# Designing a minibinder for a SleB domain protein, one mutant at a time

A lone phenylalanine sits among the leucines of a helix near the start of this target, a cell wall hydrolase SleB domain-containing protein from Paracoccus litorisediminis. That helix and the residues following it make up most of the site for an 86-residue minibinder.

Target sequence: MLIMRPLEIVLSLFLTSGVDPAQYTPADALCLTRVVYHEARGESLKGQKAVAHVVLNRAEDDRYPDDVCAVTKQPAQFAPQVRRKPGRVDEPEAFKRAAKAALGAMAGETDPTHGATHFYAPKGGTRPGWARKMRVAAVVGGHKFLKGRR

Starting binder: EIKIVEHPTSLPEEYLRELYEKNPHFRETFENAEKDGARVEIVGNTLYIELPKEAYEKYKDKLKILKGWIDEIAELLAEAEEEERQ

The two are predicted to dock like this:
């Protein structure tokens, strides 16, 4: 098994993907994959795509930056590792699964969250205050996915 | 009459060929351009496109986007190599 850098793993899948060049860039794919990996690497493919779609839904929402990488790097929104340099991948097979989920979402695969812009893992701690003002749009694996009313 | 687009890159040839040969959006654009008289050639790390002026006007915006992808991939790879050397 070859040891690959995060970018090389993403590119090995990205080059033949159906991602629309008018909508997303290769950097977007790397940034999105890193969110999925650090937030959901233990979830099913569906759960990982769900997290990917939250980021993409934000990028399409006027309340957020329209650049995927800018969304992923907003302070206090995702795991701190997402804002650090990628380094080498500790779990390359998990990273590759995250890349498949991210690229699938970017290529237009079905959004299992129905437009959610937020998620949290109830098992991992206290319900966030913001969740009280939103509705649950989906529950996938260990995450609740939420969107604003209307 | 005939426009020549020459796009030299830092992208390794294998990535450039994979994009040209297998990426659905590259294939769609270049297949359509070739039906309109374009000839496309990869020599080393350079993409050459010869096309009638009419086809150039029709495809120039799509070509600009695809060239931007090529350049961004090359830049990301170069940045990753610099980080490894530290």

Nothing here is measured: the structures are modelled, and the effect of each change is inferred from how the predicted interface ranks.

In the starting model, the binder's first helix lays Tyr15, Glu18, Leu19 and Lys22 along the target's Leu11, Leu15 and Thr16. His25, in its second helix, meets the target loop from Gly18 to Pro21. Its third helix places Trp69 against the target's Phe14, then Ile73, Leu76 and Leu77 across a nonpolar patch formed by Leu7, Leu11 and Pro26. All changes are made in the binder, each time on the running best.

## 1. E81H+E83L+E84M

This mutant ranks far worse than the starting design. The three glutamates lie at the end of the binder's third helix. Glu81 and Glu83 only graze the target's Arg5 and Lys85, respectively, while Glu84 forms salt bridges with its Arg5 and Arg88.

With all three replaced, the model finds no convincing placement for the binder. Removing negative charge beside a basic patch is a plausible cause, though the changes cannot be judged separately.

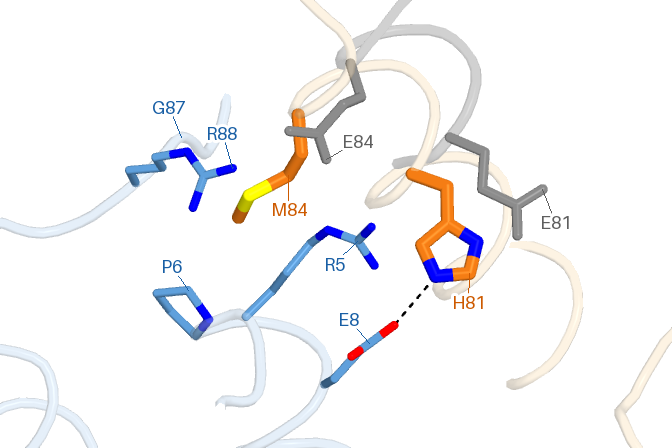
E84M and E81H near the target's Arg5, Pro6, Glu8, Gly87 and Arg88, with old side chains in gray, new ones in orange and target residues in blue. In every panel, a dashed line is a polar contact in that particular model; some don't hold up in repeat predictions, and the text doesn't count them.

## 2. E18K

The ranking stays about the same. In the binder's first helix, Glu18 rests against the target's Leu15 and Thr16, and lysine does likewise. Neither partner is charged, so the contact probably depends on the carbon stem that both side chains offer. The starting design remains the running best.

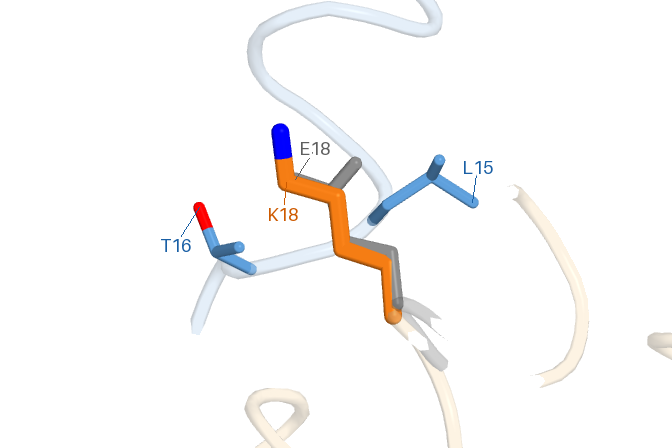
E18K beside the target's Leu15 and Thr16.

## 3. A80D

A80D is predicted to boost binding. Ala80, in the binder's third helix, hardly reaches the target's Arg5 and Leu7. Aspartate makes contact with both and forms a salt bridge with Arg5, so the gain likely comes from bringing a carboxylate within reach of that positive charge. This mutant becomes the running best.

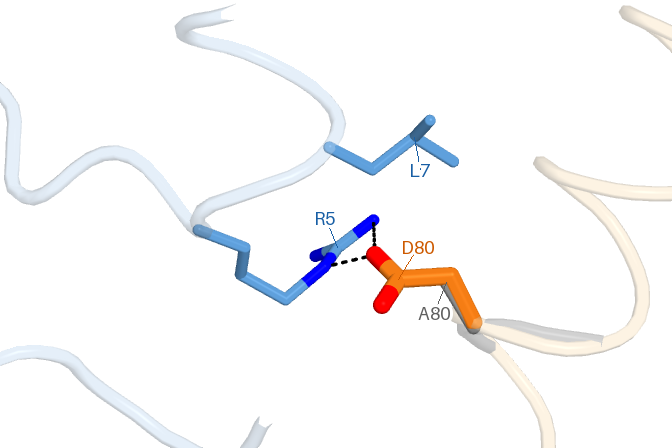
A80D next to the target's Arg5 and Leu7.

## 4. E34K

Predicted binding is essentially unchanged. Position 34 is in the binder's second helix, and neither glutamate nor lysine makes lasting contact with the target there. A charge reversal away from the interface seems to matter little, and the change is not kept.

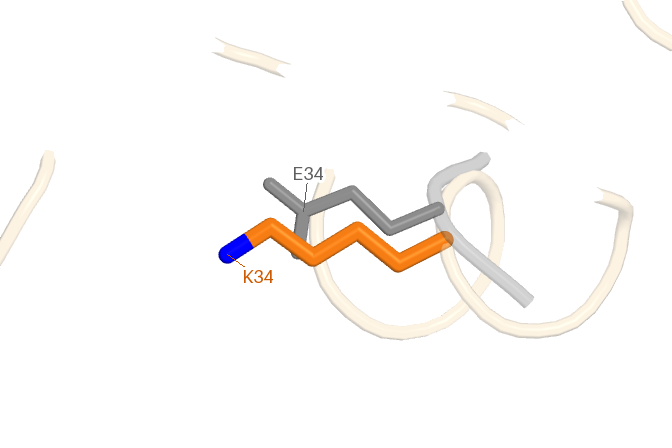
E34K, with no target residue near enough to draw.

## 5. K3E+P8E+K64E

Together, these changes are predicted to diminish binding. Positions 3 and 8 lie in the binder's first strand and position 64 in its third helix, and none engages the target consistently before or after.

Elsewhere, the binder's Glu72 loses its hydrogen bonds to the target's Thr25 and the backbone of Ala27. The added negative charge or the missing proline might shift the binder, but the contacts do not show how these changes cause the loss.

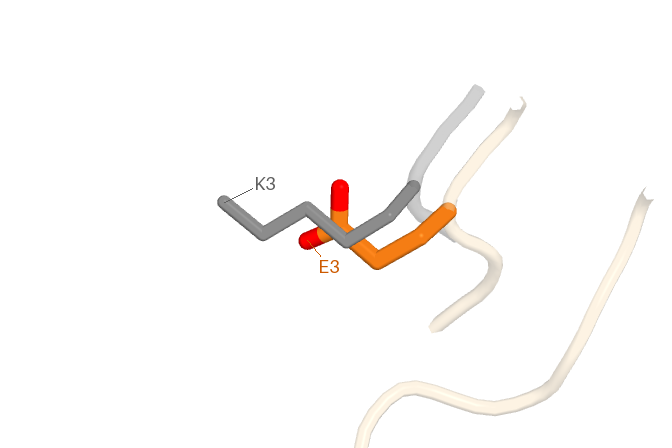
K3E, too far from the target for any of its residues to appear.

## 6. L19Y

Tyrosine here ranks far worse than the running best. Leu19, in the binder's first helix, sits against the target's Leu15. Tyr19 keeps that contact, reaches Phe14 and hydrogen-bonds to the backbone of Leu11.

Its neighbours rearrange, however. The binder's Tyr15 lets go of the target's Leu15, and Glu18 and Lys22 lose Thr16, while other contacts form nearby. The larger ring probably disturbs the seating of the helix, a reminder that a residue can gain contacts while the design suffers.

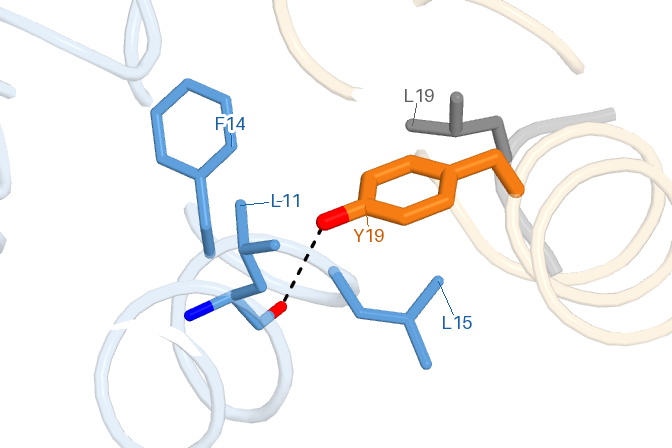
L19Y among the target's Leu11, Phe14 and Leu15.

## 7. L77D

The model predicts a large drop in binding. Leu77, in the binder's third helix, covers the target's Leu7 and Leu11, and with aspartate no reliable complex emerges. Such a short side chain would hold its charge right against the leucines, where shedding water is costly, while offering little carbon surface in return.

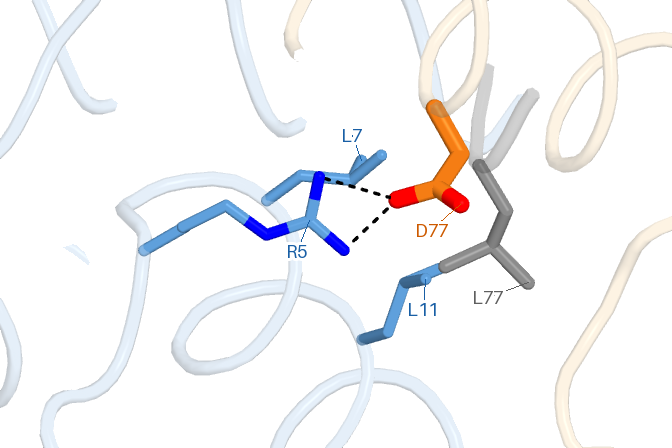
L77D with the target's Arg5, Leu7 and Leu11.

## 8. E18Y+D80Y+E84H

This combination ranks far worse. In the running best, the binder's Glu18 touches the target's Leu15 and Thr16, Asp80 pairs with Arg5, and Glu84 lies against Arg5 while pairing with Arg88.

The mutant has no dependable binding position, so its contacts cannot be read. Losing the acids that face the arginines is a reasonable suspect, but the bulk of either tyrosine could also contribute.

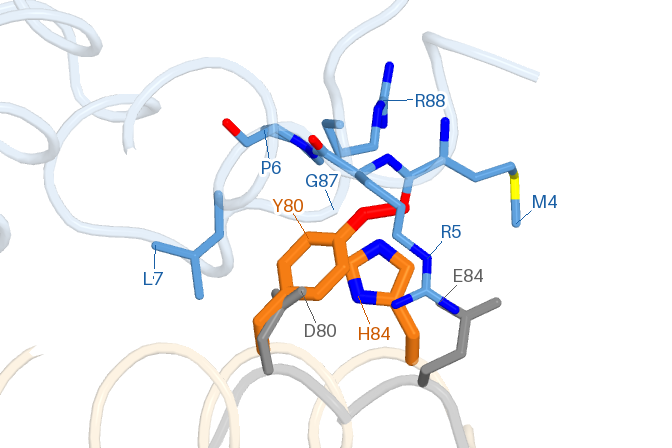
D80Y and E84H near the target's Met4 to Leu7, Gly87 and Arg88.

## 9. I65L

I65L ranks about level with the running best. Both isomers, early in the binder's third helix, rest on the target's Pro21 and Ala22, suggesting that this spot accepts either branching pattern. The binder's Glu83 also picks up a contact with the target's Lys85, without evident benefit. Ile65 stays.

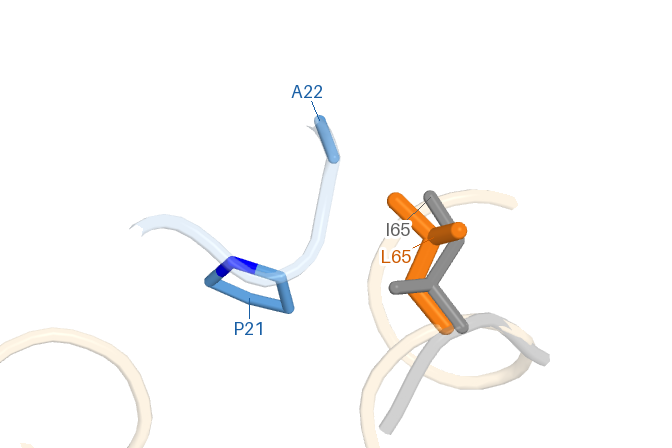
I65L against the target's Pro21 and Ala22.

## 10. L77G

Glycine is predicted to diminish binding sharply, and the model cannot settle on a complex. Removing the binder's Leu77 side chain would uncover the target's Leu7 and Leu11, and glycine also tends to destabilize helices. Taken with L77D, this suggests that the position needs enough side chain to reach across those leucines.

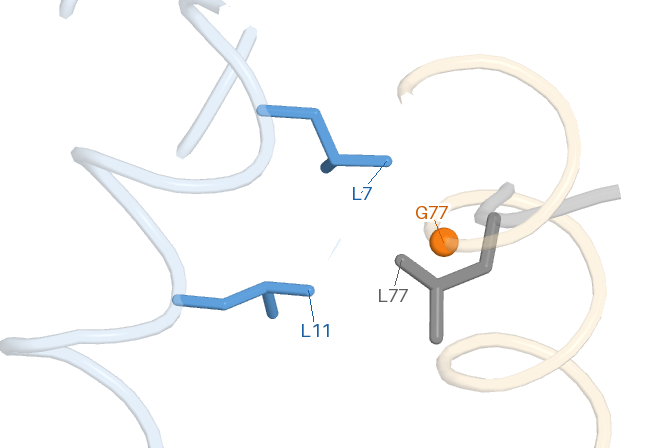
L77G laid onto the earlier design's pose, beside the target's Leu7 and Leu11.

## 11. H25L

The mutant falls far below the running best. The binder's His25 hydrogen-bonds to the backbone of the target's Gly18 and nestles against Gly18, Asp20 and Pro21. With leucine, the binder's placement becomes uncertain. Exposed loop backbone generally favors a polar partner, and a leucine side chain has no hydrogen bond to offer.

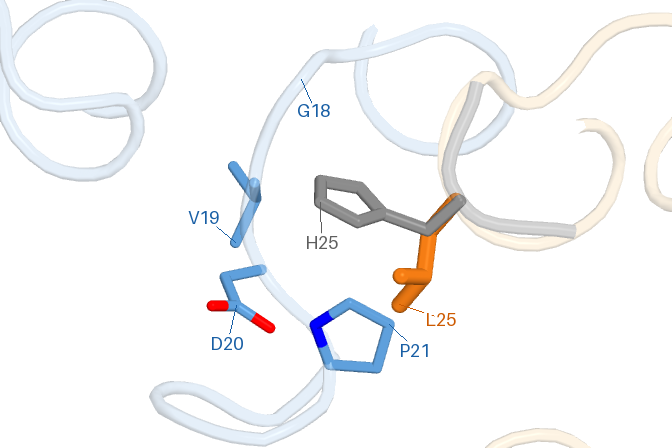
H25L overlaid on the earlier design's pose, with the target's Gly18, Val19, Asp20 and Pro21.

## 12. H25K

Lysine also ranks far worse. The binder's Lys25 lies along the target's Val19, Asp20 and Pro21, but the hydrogen bond to Gly18 is gone and no salt bridge to Asp20 appears. Small shifts elsewhere include the binder's Glu18 leaving the target's Thr16.

Polarity alone therefore seems insufficient. Histidine's compact ring probably presents its donor at a distance and angle that a flexible lysine does not match.

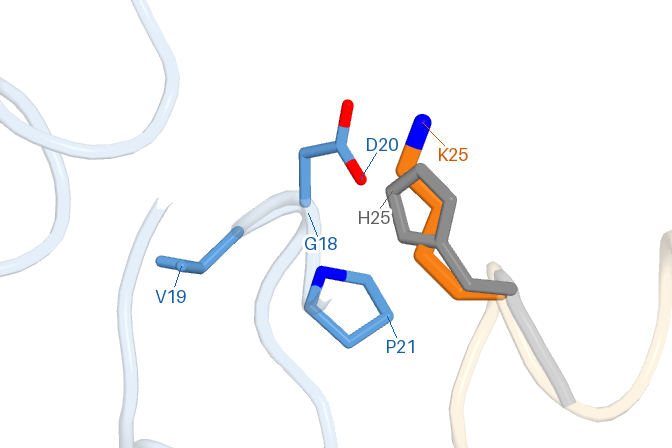
H25K along the target loop from Gly18 to Pro21.

## 13. I73Q

Predicted binding drops steeply with I73Q. Ile73, in the middle of the binder's third helix, fits between the target's Leu11 and Pro26. Glutamine yields no trustworthy arrangement of the two chains, plausibly because its amide would be buried among nonpolar groups without hydrogen-bond partners.

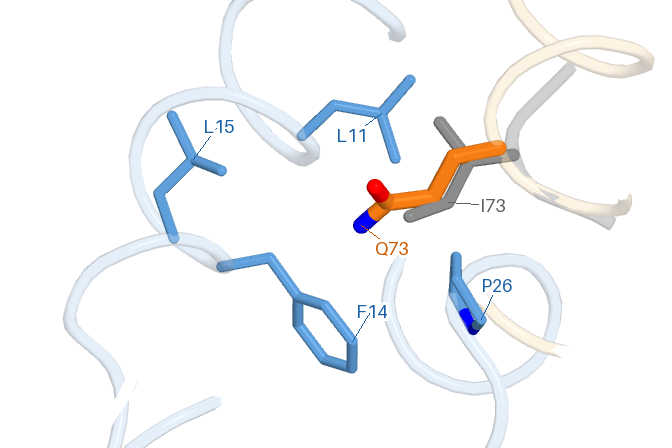
I73Q facing the target's Leu11, Phe14, Leu15 and Pro26.

## 14. I73L+L77Y+E84H

These three changes rank far worse as a set. The binder's Leu73 keeps the target's Pro26 but loses Leu11. Tyr77 also loses Leu11 and only brushes Leu7, while His84 stays against Arg5 without the salt bridge to Arg88.

The binder gains other contacts, including a salt bridge from Glu81 to the target's Arg5, but they do not compensate. Uncovering Leu11 looks costly, although no single change can be blamed.

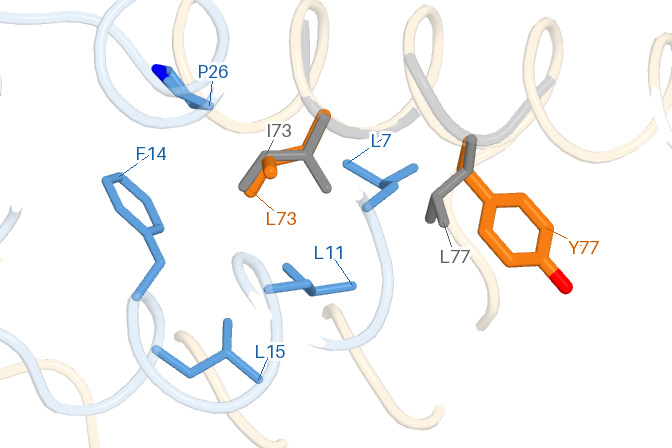
I73L and L77Y with the target's Leu7, Leu11, Phe14, Leu15 and Pro26.

## 15. I4V+E18K+I73M

This mutant is predicted to boost binding. Position 4, in the binder's first strand, stays clear of the target, and Lys18 retains the target's Leu15 but not Thr16. Met73 keeps isoleucine's contacts with Leu11 and Pro26 and extends to Phe14 and Leu15.

A longer, flexible, nonpolar side chain may fill this patch more completely. Since E18K alone made little difference, I73M is the likeliest contributor, but it is not tested by itself. All three changes carry into the new running best.

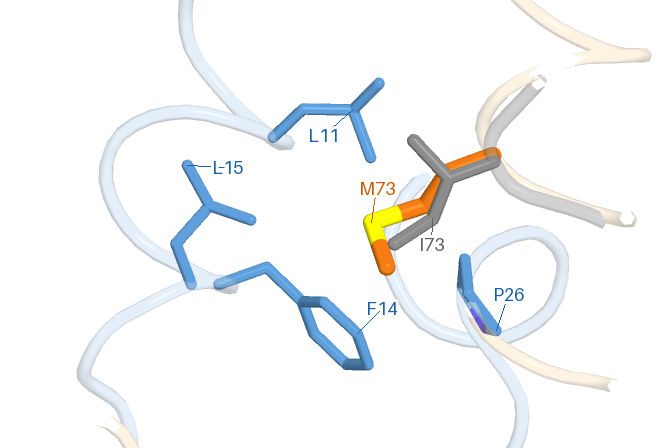
I73M amid the target's Leu11, Phe14, Leu15 and Pro26.

## 16. D80L

Leucine at 80 ranks far worse than the running best. It touches the target's Arg5 and Leu7, as aspartate does, and adds Glu8, but it cannot form the salt bridge to Arg5. The binder's Glu72 also loses its hydrogen bond to the target's Ala27 backbone. Alongside A80D, this suggests that charge pairing is worth more here than extra nonpolar surface.

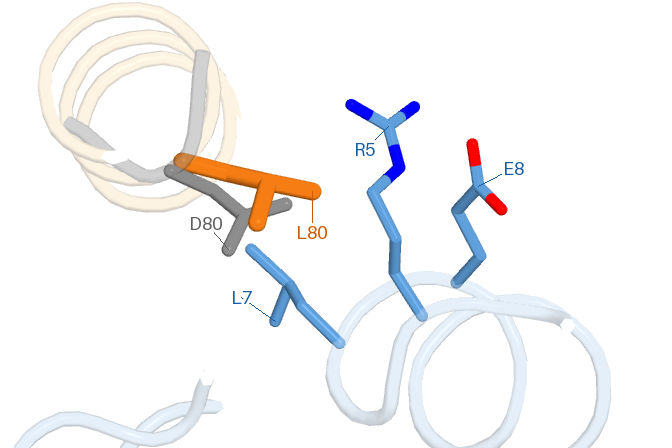
D80L beside the target's Arg5, Leu7 and Glu8.

## 17. L77R

L77R ranks better and becomes the running best. The binder's Arg77 preserves leucine's contacts with the target's Leu7 and Leu11 and adds a salt bridge to Glu8. Unlike aspartate or glycine, arginine has a long carbon stem, which can apparently cover the leucines while carrying its charge beyond them.

The binder's Tyr15 also gains a hydrogen bond to the target's Glu8, and Phe26 meets Pro21. In exchange, Leu66, Trp69 and Met73 lose contact with the target's Pro21, Val19 and Phe14, respectively.

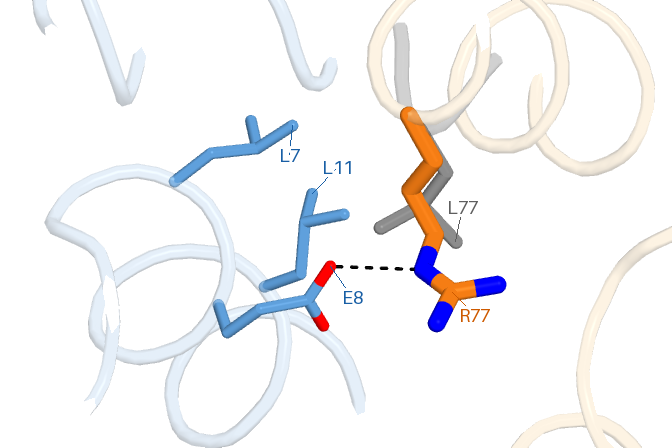
L77R with the target's Leu7, Glu8 and Leu11.

## The overall best design

The best design carries I4V+E18K+I73M+L77R+A80D. It ranks far better than the start, and its interface is predicted with confidence.

Final binder: EIKVVEHPTSLPEEYLRKLYEKNPHFRETFENAEKDGARVEIVGNTLYIELPKEAYEKYKDKLKILKGWIDEMAELRAEDEEEERQ

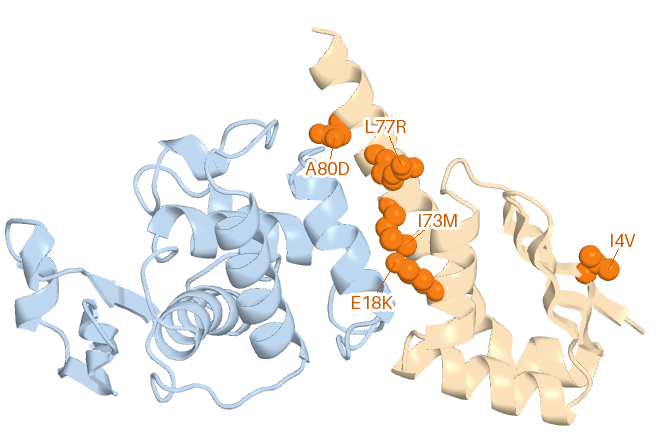
The whole final complex, with the target in pale blue, the binder in pale orange and side chains that differ from the start as orange spheres.

## What this target wants from a binder

The predictions favor nonpolar cover over the target's Leu7, Leu11, Phe14, Leu15 and Pro26. On the binder, that means leucine rather than tyrosine at 19 and a flexible hydrophobe such as methionine at 73. Tyr15, Trp69 and Leu76 complete this surface, though they are never varied. Position 77 does best with arginine, which spans the leucines and reaches the target's Glu8.

Around that core, the models prefer well-placed polar groups: the binder's His25 for the target's Gly18 backbone, Asp80 for Arg5 and, less certainly, Glu84 for the same basic patch. Glu72's hydrogen bonds to the target's Thr25 and Ala27 also look worth preserving. Binder positions 18, 34 and 65 tolerate the single swaps tried.

The predictions argue against glutamine at 73, aspartate or glycine at 77, leucine or lysine at 25, and stripping the acids from the end of the binder's third helix.